The binder under study lay across two neighbouring parts of a small target, the transcription factor zinc-finger domain-containing protein from Shinella. One part was the exposed face of a helix, running roughly from the target's Glu6 to Asp24. The other was the strand from Arg32 to Glu36, with the turn at Pro38 to Gly41 and the loop at Gly61 to Cys63. The helix offered small and greasy residues (Ala9, Ala10, Leu16, Val17, Met20) around an acidic one, Glu13. The strand side was more polar, with charges at Glu30, Arg33, Glu36 and Arg39.

The binder was an antibody Fv. Its VH covered the helix and the strand, and its VL covered the turn and the loop. Residues are numbered sequentially along each chain. Every structure and every outcome below was computed; nothing was measured at the bench.

Target sequence: MTEIPESHAAIFEALLVGLMQKADMAAAGEDRRTIECPRCGGNLHLGLVGARKHLRMACDGGCGMEAME

Starting design, the first baseline: VH: QVQLVQSGGGVVQPRRSLRLSCAASGFTFDYYQDHWVRQAPGKGLEWVAVIYSLSGAKYYADSVKGRFTVSRDNSKNTLYLQMNSLRAEDTSVYYCARREYFTTRYSNTSQKKETWGQGTLVTVSS VL: QPVLTQPPSASGSPGQRVTISCSGSSSKILRSAVNWYQQLPGTAPKLLIYSNNKRQSGVPDRFSGSKSGTSASLAISGLQSEDEAVYYCAAFDFSLNDTWVFGGGTKLTVL

Predicted structure:
Amino acid sequence: MTEIPESHAAIFEALLVGLMQKADMAAAGEDRRTIECPRCGGNLHLGLVGARKHLRMACDGGCGMEAME
Amino acid sequence: QVQLVQSGGGVVQPRRSLRLSCAASGFTFDYYQDHWVRQAPGKGLEWVAVIYSLSGAKYYADSVKGRFTVSRDNSKNTLYLQMNSLRAEDTSVYYCARREYFTTRYSNTSQKKETWGQGTLVTVSS
Amino acid sequence: QPVLTQPPSASGSPGQRVTISCSGSSSKILRSAVNWYQQLPGTAPKLLIYSNNKRQSGVPDRFSGSKSGTSASLAISGLQSEDEAVYYCAAFDFSLNDTWVFGGGTKLTVL
Repeated sequence: MTEIPESHAAIFEALLVGLMQKADMAAAGEDRRTIECPRCGGNLHLGLVGARKHLRMACDGGCGMEAME
Repeated sequence: QVQLVQSGGGVVQPRRSLRLSCAASGFTFDYYQDHWVRQAPGKGLEWVAVIYSLSGAKYYADSVKGRFTVSRDNSKNTLYLQMNSLRAEDTSVYYCARREYFTTRYSNTSQKKETWGQGTLVTVSS
Repeated sequence: QPVLTQPPSASGSPGQRVTISCSGSSSKILRSAVNWYQQLPGTAPKLLIYSNNKRQSGVPDRFSGSKSGTSASLAISGLQSEDEAVYYCAAFDFSLNDTWVFGGGTKLTVL
């Protein structure tokens, strides 16, 4: 495992934003959305994947923020 | 229109306390982080603290850790910075800033991502 | 040692293009998206560019940002007298609890 940041607060904020966005995306019929990453200010890409519409998130800004529901 | 209006600055003696306020209005977006940033006379910008809207987590610059506390009162839509054990080097104009991190996937939507307050001067002097 | 380094000054004549650089002290700082701010005398900083190259609402398209490997740049084309200001770059420093760091600022003079 590579070095991770000492702080998790921005990561936790990003996870909470992603979960709130999942509900809004489902209601809007959107499978993909991009928001500004709370951690690094890069592009946080959100995707609803598979038949169950699971949330997947990944930041392209180099902070390494990545999560899957 | 979105606005951050600051108050609470002034002249104070070393080792005393002061609380800064930053009242938010016109915001309809729920996903943001609120920052305090200061600028000593004739100097550049120095980040001080952040509080996150959903988690409520807080972070501080090393220079203020243990002395300053950031907080938010959602019923008053107001951000606070409690500054204790003030030192001469804390003399600065203090700004609050709100960074909103929601963007639509439409590239031409031009929502404001960041709003700054007008600044308030804190002078720590004997 | 500053985490983000900017030239202390820059200048240009009206109508010209000027660029302002922002260099990180390590490769870790350049992982973060870079923001750019304009500060006019006696006023609060104003966000110009976020996420390396995206303009905030109300910022003219003659302001542009870019990031290339080891540095970031703010470009101002069609320089105007009201562009005379101090410009700051900013990024998050993941090695220090995701702290927000600012460059030292660049004073732009319009000749």

## Variant 1: VH 52 and 99, VL 31

Entry — arginine in place of VH Tyr52, proline in place of VH Arg99 and asparagine in place of VL Arg31, binder against the target: predicted to be a large regression from the baseline, which stayed as it was. In the baseline, Tyr52 lay against the target's Ala9, Ala10 and Glu13. Arg99 paired its charge with Glu36 and hydrogen-bonded to the backbone of Cys37 and Pro38, while VL Arg31 rested on Gly62. The model of the variant was too uncertain to give new contacts. Proline cannot replace arginine's positive charge opposite Glu36, which probably hurt, though the three swaps were never separated.

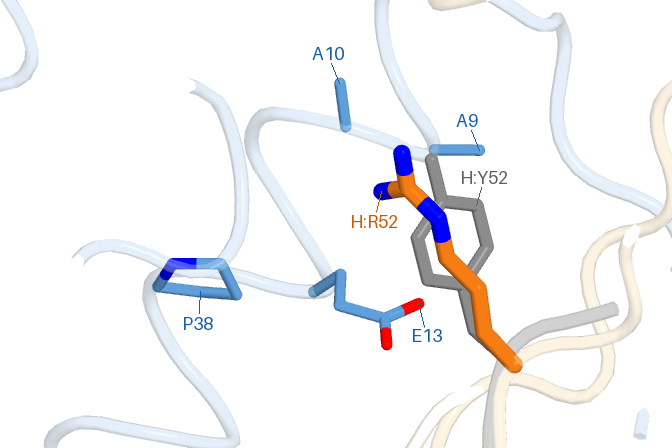
VH Tyr52 to arginine near the target's Ala9, Ala10, Glu13 and Pro38; old side chain gray, new one orange, target residues blue. The close-ups each come from a single predicted structure, whose polar contacts are dashed; the discussion ignores those that don't recur across predictions.

## Variant 2: VH 101, VL 51

With tryptophan in place of VH Tyr101 and aspartate in place of VL Ser51, the binder was predicted to bind the target much worse, and the baseline stood. Tyr101 had nestled against the target's Glu13, Val17 and Pro38, and the side chain of Ser51 had hydrogen-bonded to the backbone of Gly41. No dependable placement came back for either new residue. Tryptophan is larger than tyrosine and may have been too big for the space beside the helix, but the aspartate could equally have contributed.

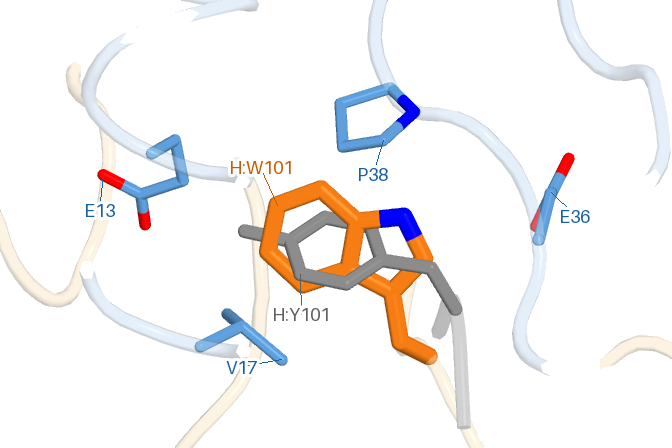
VH Tyr101 to tryptophan, with the target's Glu13, Val17, Glu36 and Pro38.

## Variant 3: VH 33 and 54

For binding to the target, asparagine in place of VH Gln33 together with glycine in place of VH Leu54 was predicted to be very harmful. The baseline was kept. Gln33 had used its side chain to hydrogen-bond to the backbone of Pro38. Leu54 had packed against Leu16 and Val17 on the helix, and its own backbone had bonded to Glu13. Glycine has no side chain to fill that greasy spot, a likely part of the loss. The shorter asparagine may also have fallen short of Pro38; the pair was not split.

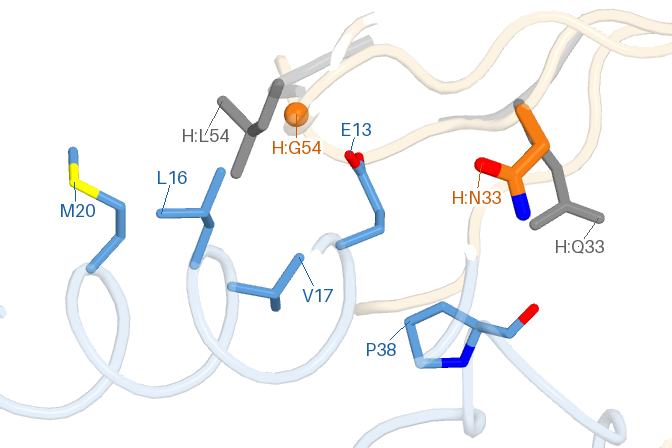
VH Leu54 to glycine and Gln33 to asparagine, laid onto the earlier design's pose, with the target's Glu13, Leu16, Val17, Met20 and Pro38.

## Variant 4: VH 33, VL 50

LOG variant = methionine in place of VH Gln33, histidine in place of VL Tyr50; outcome: binder predicted looser than the baseline, which was retained. Gln33 again stood to lose its side-chain hydrogen bond to the backbone of Pro38, since methionine is about as long but cannot make a comparable polar contact. That is the likelier reason, because VL Tyr50 had only grazed the target's Glu36. The new interface could not be read with any trust.

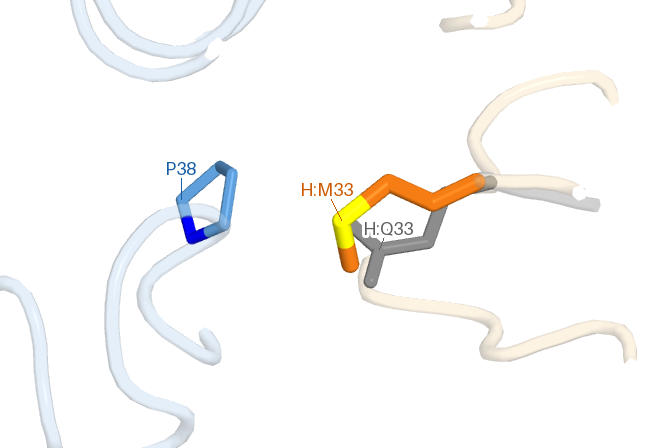
VH Gln33 to methionine, with the target's Pro38.

## Variant 5: VH 53 and 100, VL 94

I'd call threonine in place of VH Ser53, glutamine in place of VH Glu100 and leucine in place of VL Phe94 a predicted loser for binding the target, so the baseline was unchanged. Ser53 had bonded to Glu13 through both its backbone and its side chain. Glu100 had made only fleeting contact with Glu36, and Phe94 had stacked against Arg39 and Cys63. Leucine lacks the broad aromatic face of phenylalanine, which may have weakened the hold on the loop. The replacements' contacts remained unresolved, so the blame stayed shared.

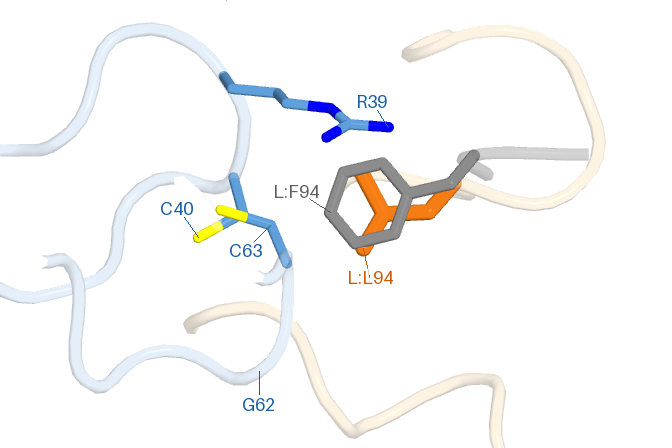
VL Phe94 to leucine, with the target's Arg39, Cys40, Gly62 and Cys63.

## Variant 6: VH 52, 101 and 102

Predicted binding strength for the variant with asparagine in place of VH Tyr52, serine in place of VH Tyr101 and tryptophan in place of VH Phe102 seemed far lower than for the baseline, which was not replaced. Tyr52 and Tyr101 had both covered the helix around Glu13, with Tyr101 also reaching Val17 and Pro38. Phe102 had come only lightly near Ile35. Two aromatic side chains gave way to small polar ones, so lost contact area is the simplest inference. No trustworthy view of the altered interface emerged.

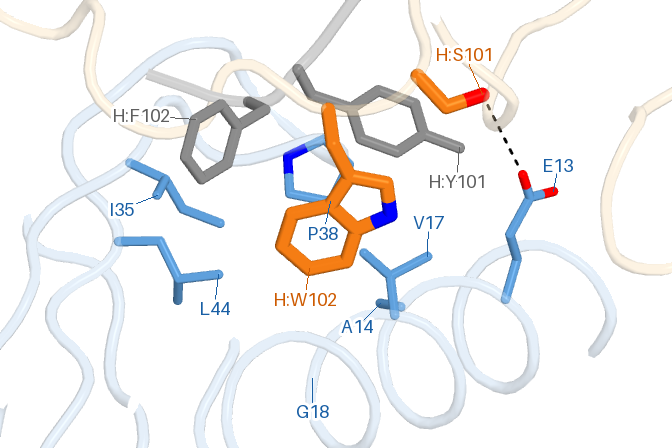
VH Phe102 to tryptophan and Tyr101 to serine, with the target's Glu13, Ala14, Val17, Gly18, Ile35, Pro38 and Leu44.

## Variant 7: VH 54, VL 31

Entry — lysine in place of VH Leu54 and glutamine in place of VL Arg31, binder against the target: a predicted regression from the baseline, which carried on. Leu54 had sat on Leu16 and Val17, and VL Arg31 on Gly62. Lysine could in principle attract the nearby Glu13, but its charge suits a greasy patch poorly, and that probably outweighed any gain. The variant's own contacts were left undetermined.

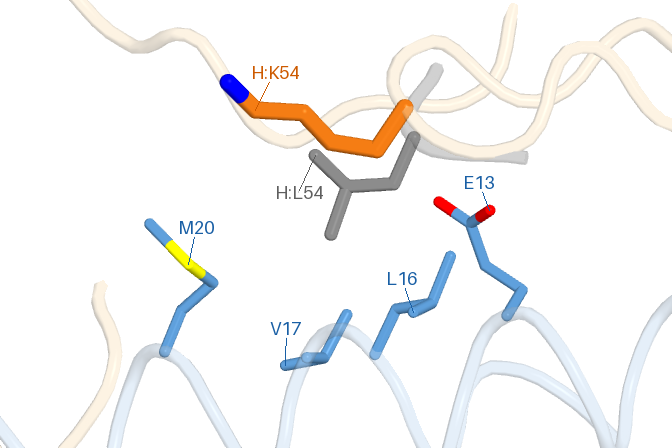
VH Leu54 to lysine, laid onto the earlier design's pose, with the target's Glu13, Leu16, Val17 and Met20.

## Variant 8: VH 30, 102 and 105

With serine in place of VH Asp30, tyrosine in place of VH Phe102 and threonine in place of VH Arg105, the binder was predicted to bind the target better, and this variant became the baseline. Residue 30 had no steady contact before or after. Tyr102 now packed on Glu36 and paired with it backbone to backbone. Arg105 had bridged to Glu30 while lying against the like-charged Arg33; Thr105 instead hydrogen-bonded through its side chain to the backbone of Thr34. Nearby, VH Thr104 also bonded to that backbone, and VH Lys112 formed a salt bridge with Glu36. VL Ser51 lost its bond to Gly41, and VL Phe92 its packing on Arg39. Closer pairing along the strand may explain the gain, without singling out one swap.

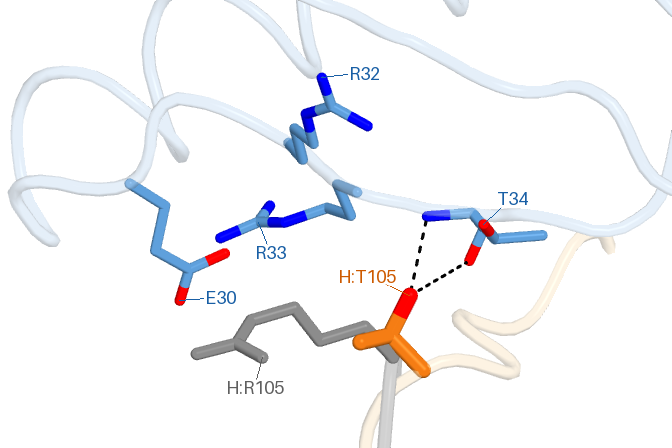
VH Arg105 to threonine, with the target's Glu30, Arg32, Arg33 and Thr34.

## Variant 9: VH 29 and 59

For binding to the target, leucine in place of VH Phe29 plus phenylalanine in place of VH Tyr59 was predicted to be harmful, and the baseline held. Residue 29 touched nothing steadily in either design. Tyr59 had no lasting contact in the current baseline, whereas Phe59 packed on Glu6 and Ala10. The whole pose moved, however. VH Lys65 gained a salt bridge with Glu6, and VL Phe92 regained Arg39, but VH Tyr52 left Ala9 and Ala10 and VH Arg99 lost its bond to Cys37. The displaced Tyr52 probably cost more than Phe59 brought.

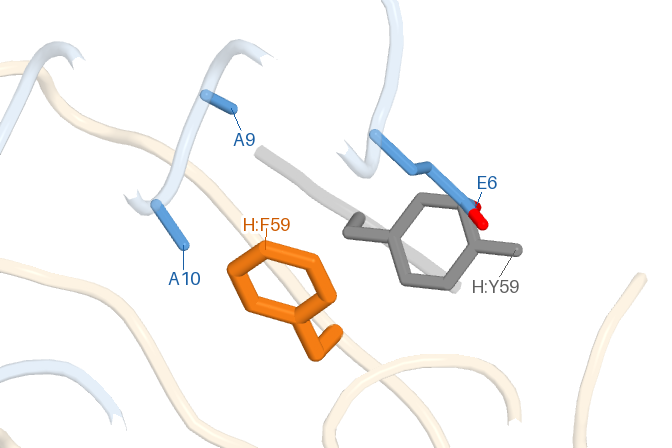
VH Tyr59 to phenylalanine, with the target's Glu6, Ala9 and Ala10.

## Variant 10: VH 54, VL 31 and 32

LOG variant = phenylalanine in place of VH Leu54, methionine in place of VL Arg31, histidine in place of VL Ser32; outcome: binder predicted much looser than the baseline, which remained. Leu54 was by now packed on Leu16, Val17 and Met20, while the two VL residues made only passing contact around Cys40, Gly61 and Gly62. Phenylalanine is greasy but bulkier than leucine, so poor fit against the helix is a reasonable guess. The model gave no reliable contacts to confirm it.

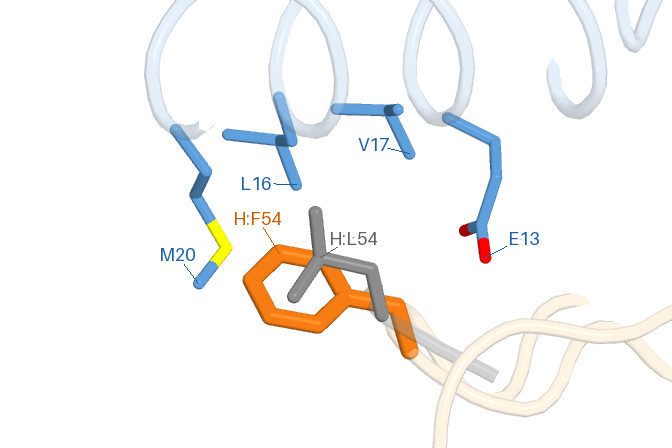
VH Leu54 to phenylalanine, with the target's Glu13, Leu16, Val17 and Met20.

## Variant 11: VH 52 and 105

I'd call leucine in place of VH Tyr52 with aspartate in place of VH Thr105 a clear predicted loser for binding the target; the baseline was not updated. Tyr52 had covered Ala9, Ala10 and Glu13, and Thr105 had held the backbone of Thr34 with its side chain. Leucine keeps some greasy character but loses the aromatic ring, a shortfall shared with the arginine and asparagine tried there earlier. Aspartate may have added to the damage, and the new contacts stayed unclear.

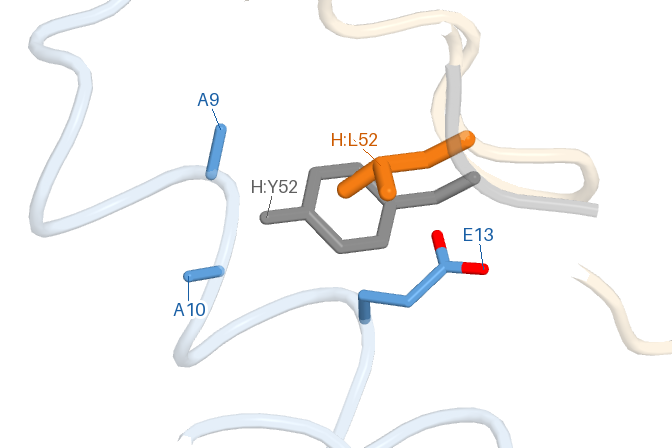
VH Tyr52 to leucine, with the target's Ala9, Ala10 and Glu13.

## Variant 12: VH 53 and 59

Predicted binding strength for the variant with glycine in place of VH Ser53 and asparagine in place of VH Tyr59 seemed higher than for the baseline, so both swaps were carried forward. Residue 53 merely skimmed Glu13 before and after. Asn59 packed on Glu6 and hydrogen-bonded through its side chain to that residue's backbone, where Tyr59 had made no steady contact. VH Tyr31 gained a bond to Gln21, and VH Ser55 and Tyr60 packed on Glu13 and Glu6. In exchange, VH Arg99 lost its links to Glu36 and Cys37, and VH Tyr101 its packing on Glu13. The small, polar asparagine probably suited the start of the helix better.

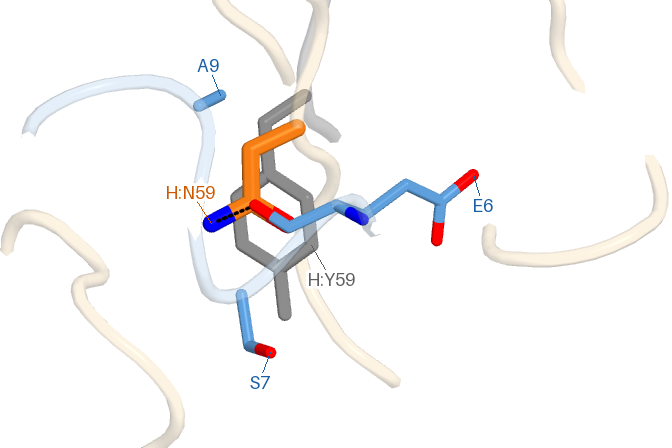
VH Tyr59 to asparagine, with the target's Glu6, Ser7 and Ala9.

## Variant 13: VH 31, VL 33

Entry — asparagine in place of VH Tyr31 and serine in place of VL Ala33, binder against the target: a predicted regression from the baseline, which was kept. Tyr31 had packed on Val17 and Met20 and bonded to Gln21; Asn31 only skirted the first two and lost the bond. Ser33 preserved the backbone pairing with Cys40 and added side-chain bonds to the backbone of Gly41 and Gly42. VH Thr103 also let go of Gln21. The loss therefore more likely came from giving up tyrosine's ring, though the swaps were not tested apart.

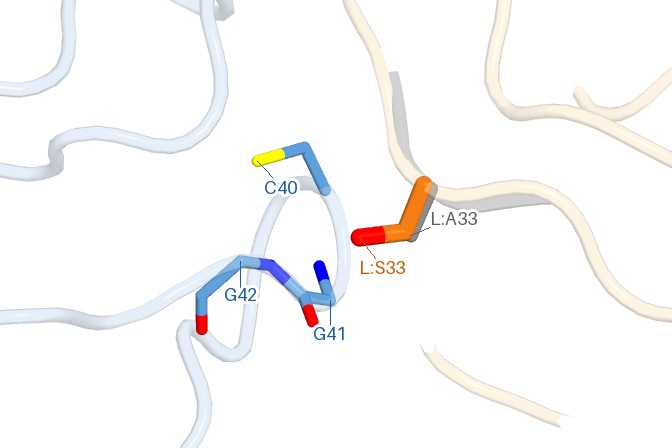
VL Ala33 to serine, with the target's Cys40, Gly41 and Gly42.

## Variant 14: VH 103 and 106

With isoleucine in place of VH Thr103 and proline in place of VH Tyr106, the binder was predicted to bind the target better, and it became the new baseline. Ile103 kept its packing on Ile35 but dropped Gln21. Pro106 rested on Glu30, where Tyr106 had touched nothing steadily. Around them, VH Tyr102 packed on Glu36 and bonded to Asn43, and VH Thr104 paired backbone to backbone with Thr34, while VH Lys113 lost a salt bridge with Glu36. A greasy side chain matches Ile35 well, which may have helped; the share owed to proline is unknown.

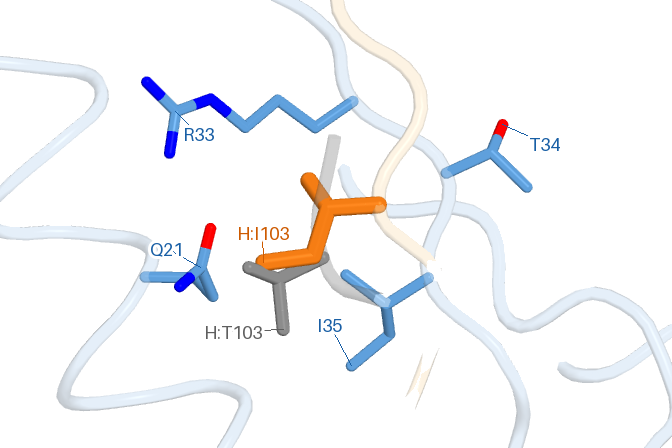
VH Thr103 to isoleucine, with the target's Gln21, Arg33, Thr34 and Ile35.

## Variant 15: VH 54 and 55

For binding to the target, methionine in place of VH Leu54 and aspartate in place of VH Ser55 were together predicted to be severely harmful, and the baseline stood. Leu54 had packed on Leu16, Val17 and Met20. Ser55 had packed on Phe12 and Glu13 and bonded to Glu13 through both backbone and side chain. Aspartate would put a negative charge beside the negative Glu13, the likeliest cause, since methionine is a milder change. The altered contacts could not be established.

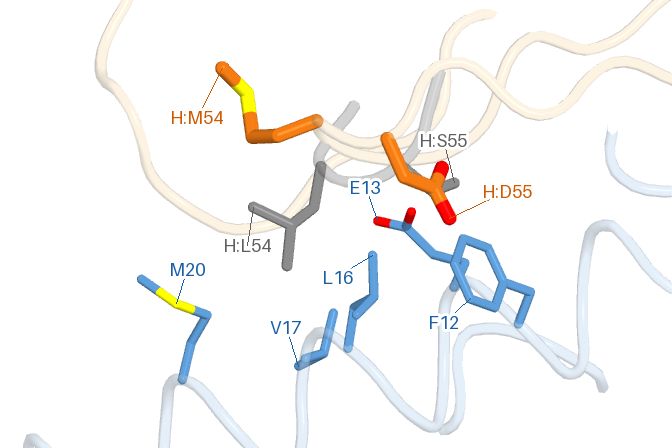
VH Leu54 to methionine and Ser55 to aspartate, laid onto the earlier design's pose, with the target's Phe12, Glu13, Leu16, Val17 and Met20.

## The best design and what the target wants

The best design overall was variant 14, predicted to bind far better than the starting design. It carried Ser30, Gly53, Asn59, Tyr102, Ile103, Thr105 and Pro106, all in VH.

Final design: VH: QVQLVQSGGGVVQPRRSLRLSCAASGFTFSYYQDHWVRQAPGKGLEWVAVIYGLSGAKNYADSVKGRFTVSRDNSKNTLYLQMNSLRAEDTSVYYCARREYYITTPSNTSQKKETWGQGTLVTVSS VL: QPVLTQPPSASGSPGQRVTISCSGSSSKILRSAVNWYQQLPGTAPKLLIYSNNKRQSGVPDRFSGSKSGTSASLAISGLQSEDEAVYYCAAFDFSLNDTWVFGGGTKLTVL

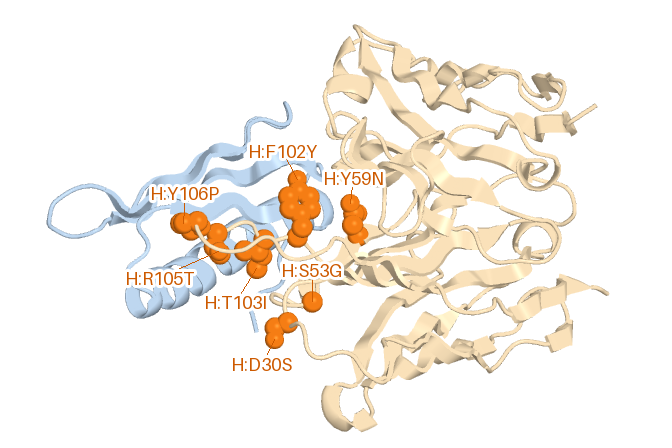
The whole final complex, target pale blue and binder pale orange, with the side chains that differ from the start as orange spheres.

Against the helix, the predictions favor an aromatic at VH 52, over Ala9, Ala10 and Glu13; arginine, asparagine and leucine all came with large predicted losses. They favor leucine at VH 54, against Leu16, Val17 and Met20, over glycine, lysine, phenylalanine or methionine. Tyrosine looks best kept at VH 31 and 101, and a small, uncharged serine at VH 55, beside Glu13. Near Glu6, asparagine at VH 59 fared better than phenylalanine. All these swaps were tested in company, so each preference is provisional.

Along the strand, the predictions favor tyrosine at VH 102, by Glu36 and Asn43, a greasy residue at VH 103 on Ile35, and threonine rather than arginine or aspartate at VH 105. Glutamine at VH 33 is worth keeping for its reach to the backbone of Pro38.

On the VL side, Phe94 packs on Gly62 and Cys63, Arg31 sits on Gly62, and Asp98 bridges to Arg39. Replacements for the first two came only in variants that fared worse, while Asp98 was never varied. The main things to avoid are added negative charge near Glu13 and the loss of aromatic or greasy cover on the helix.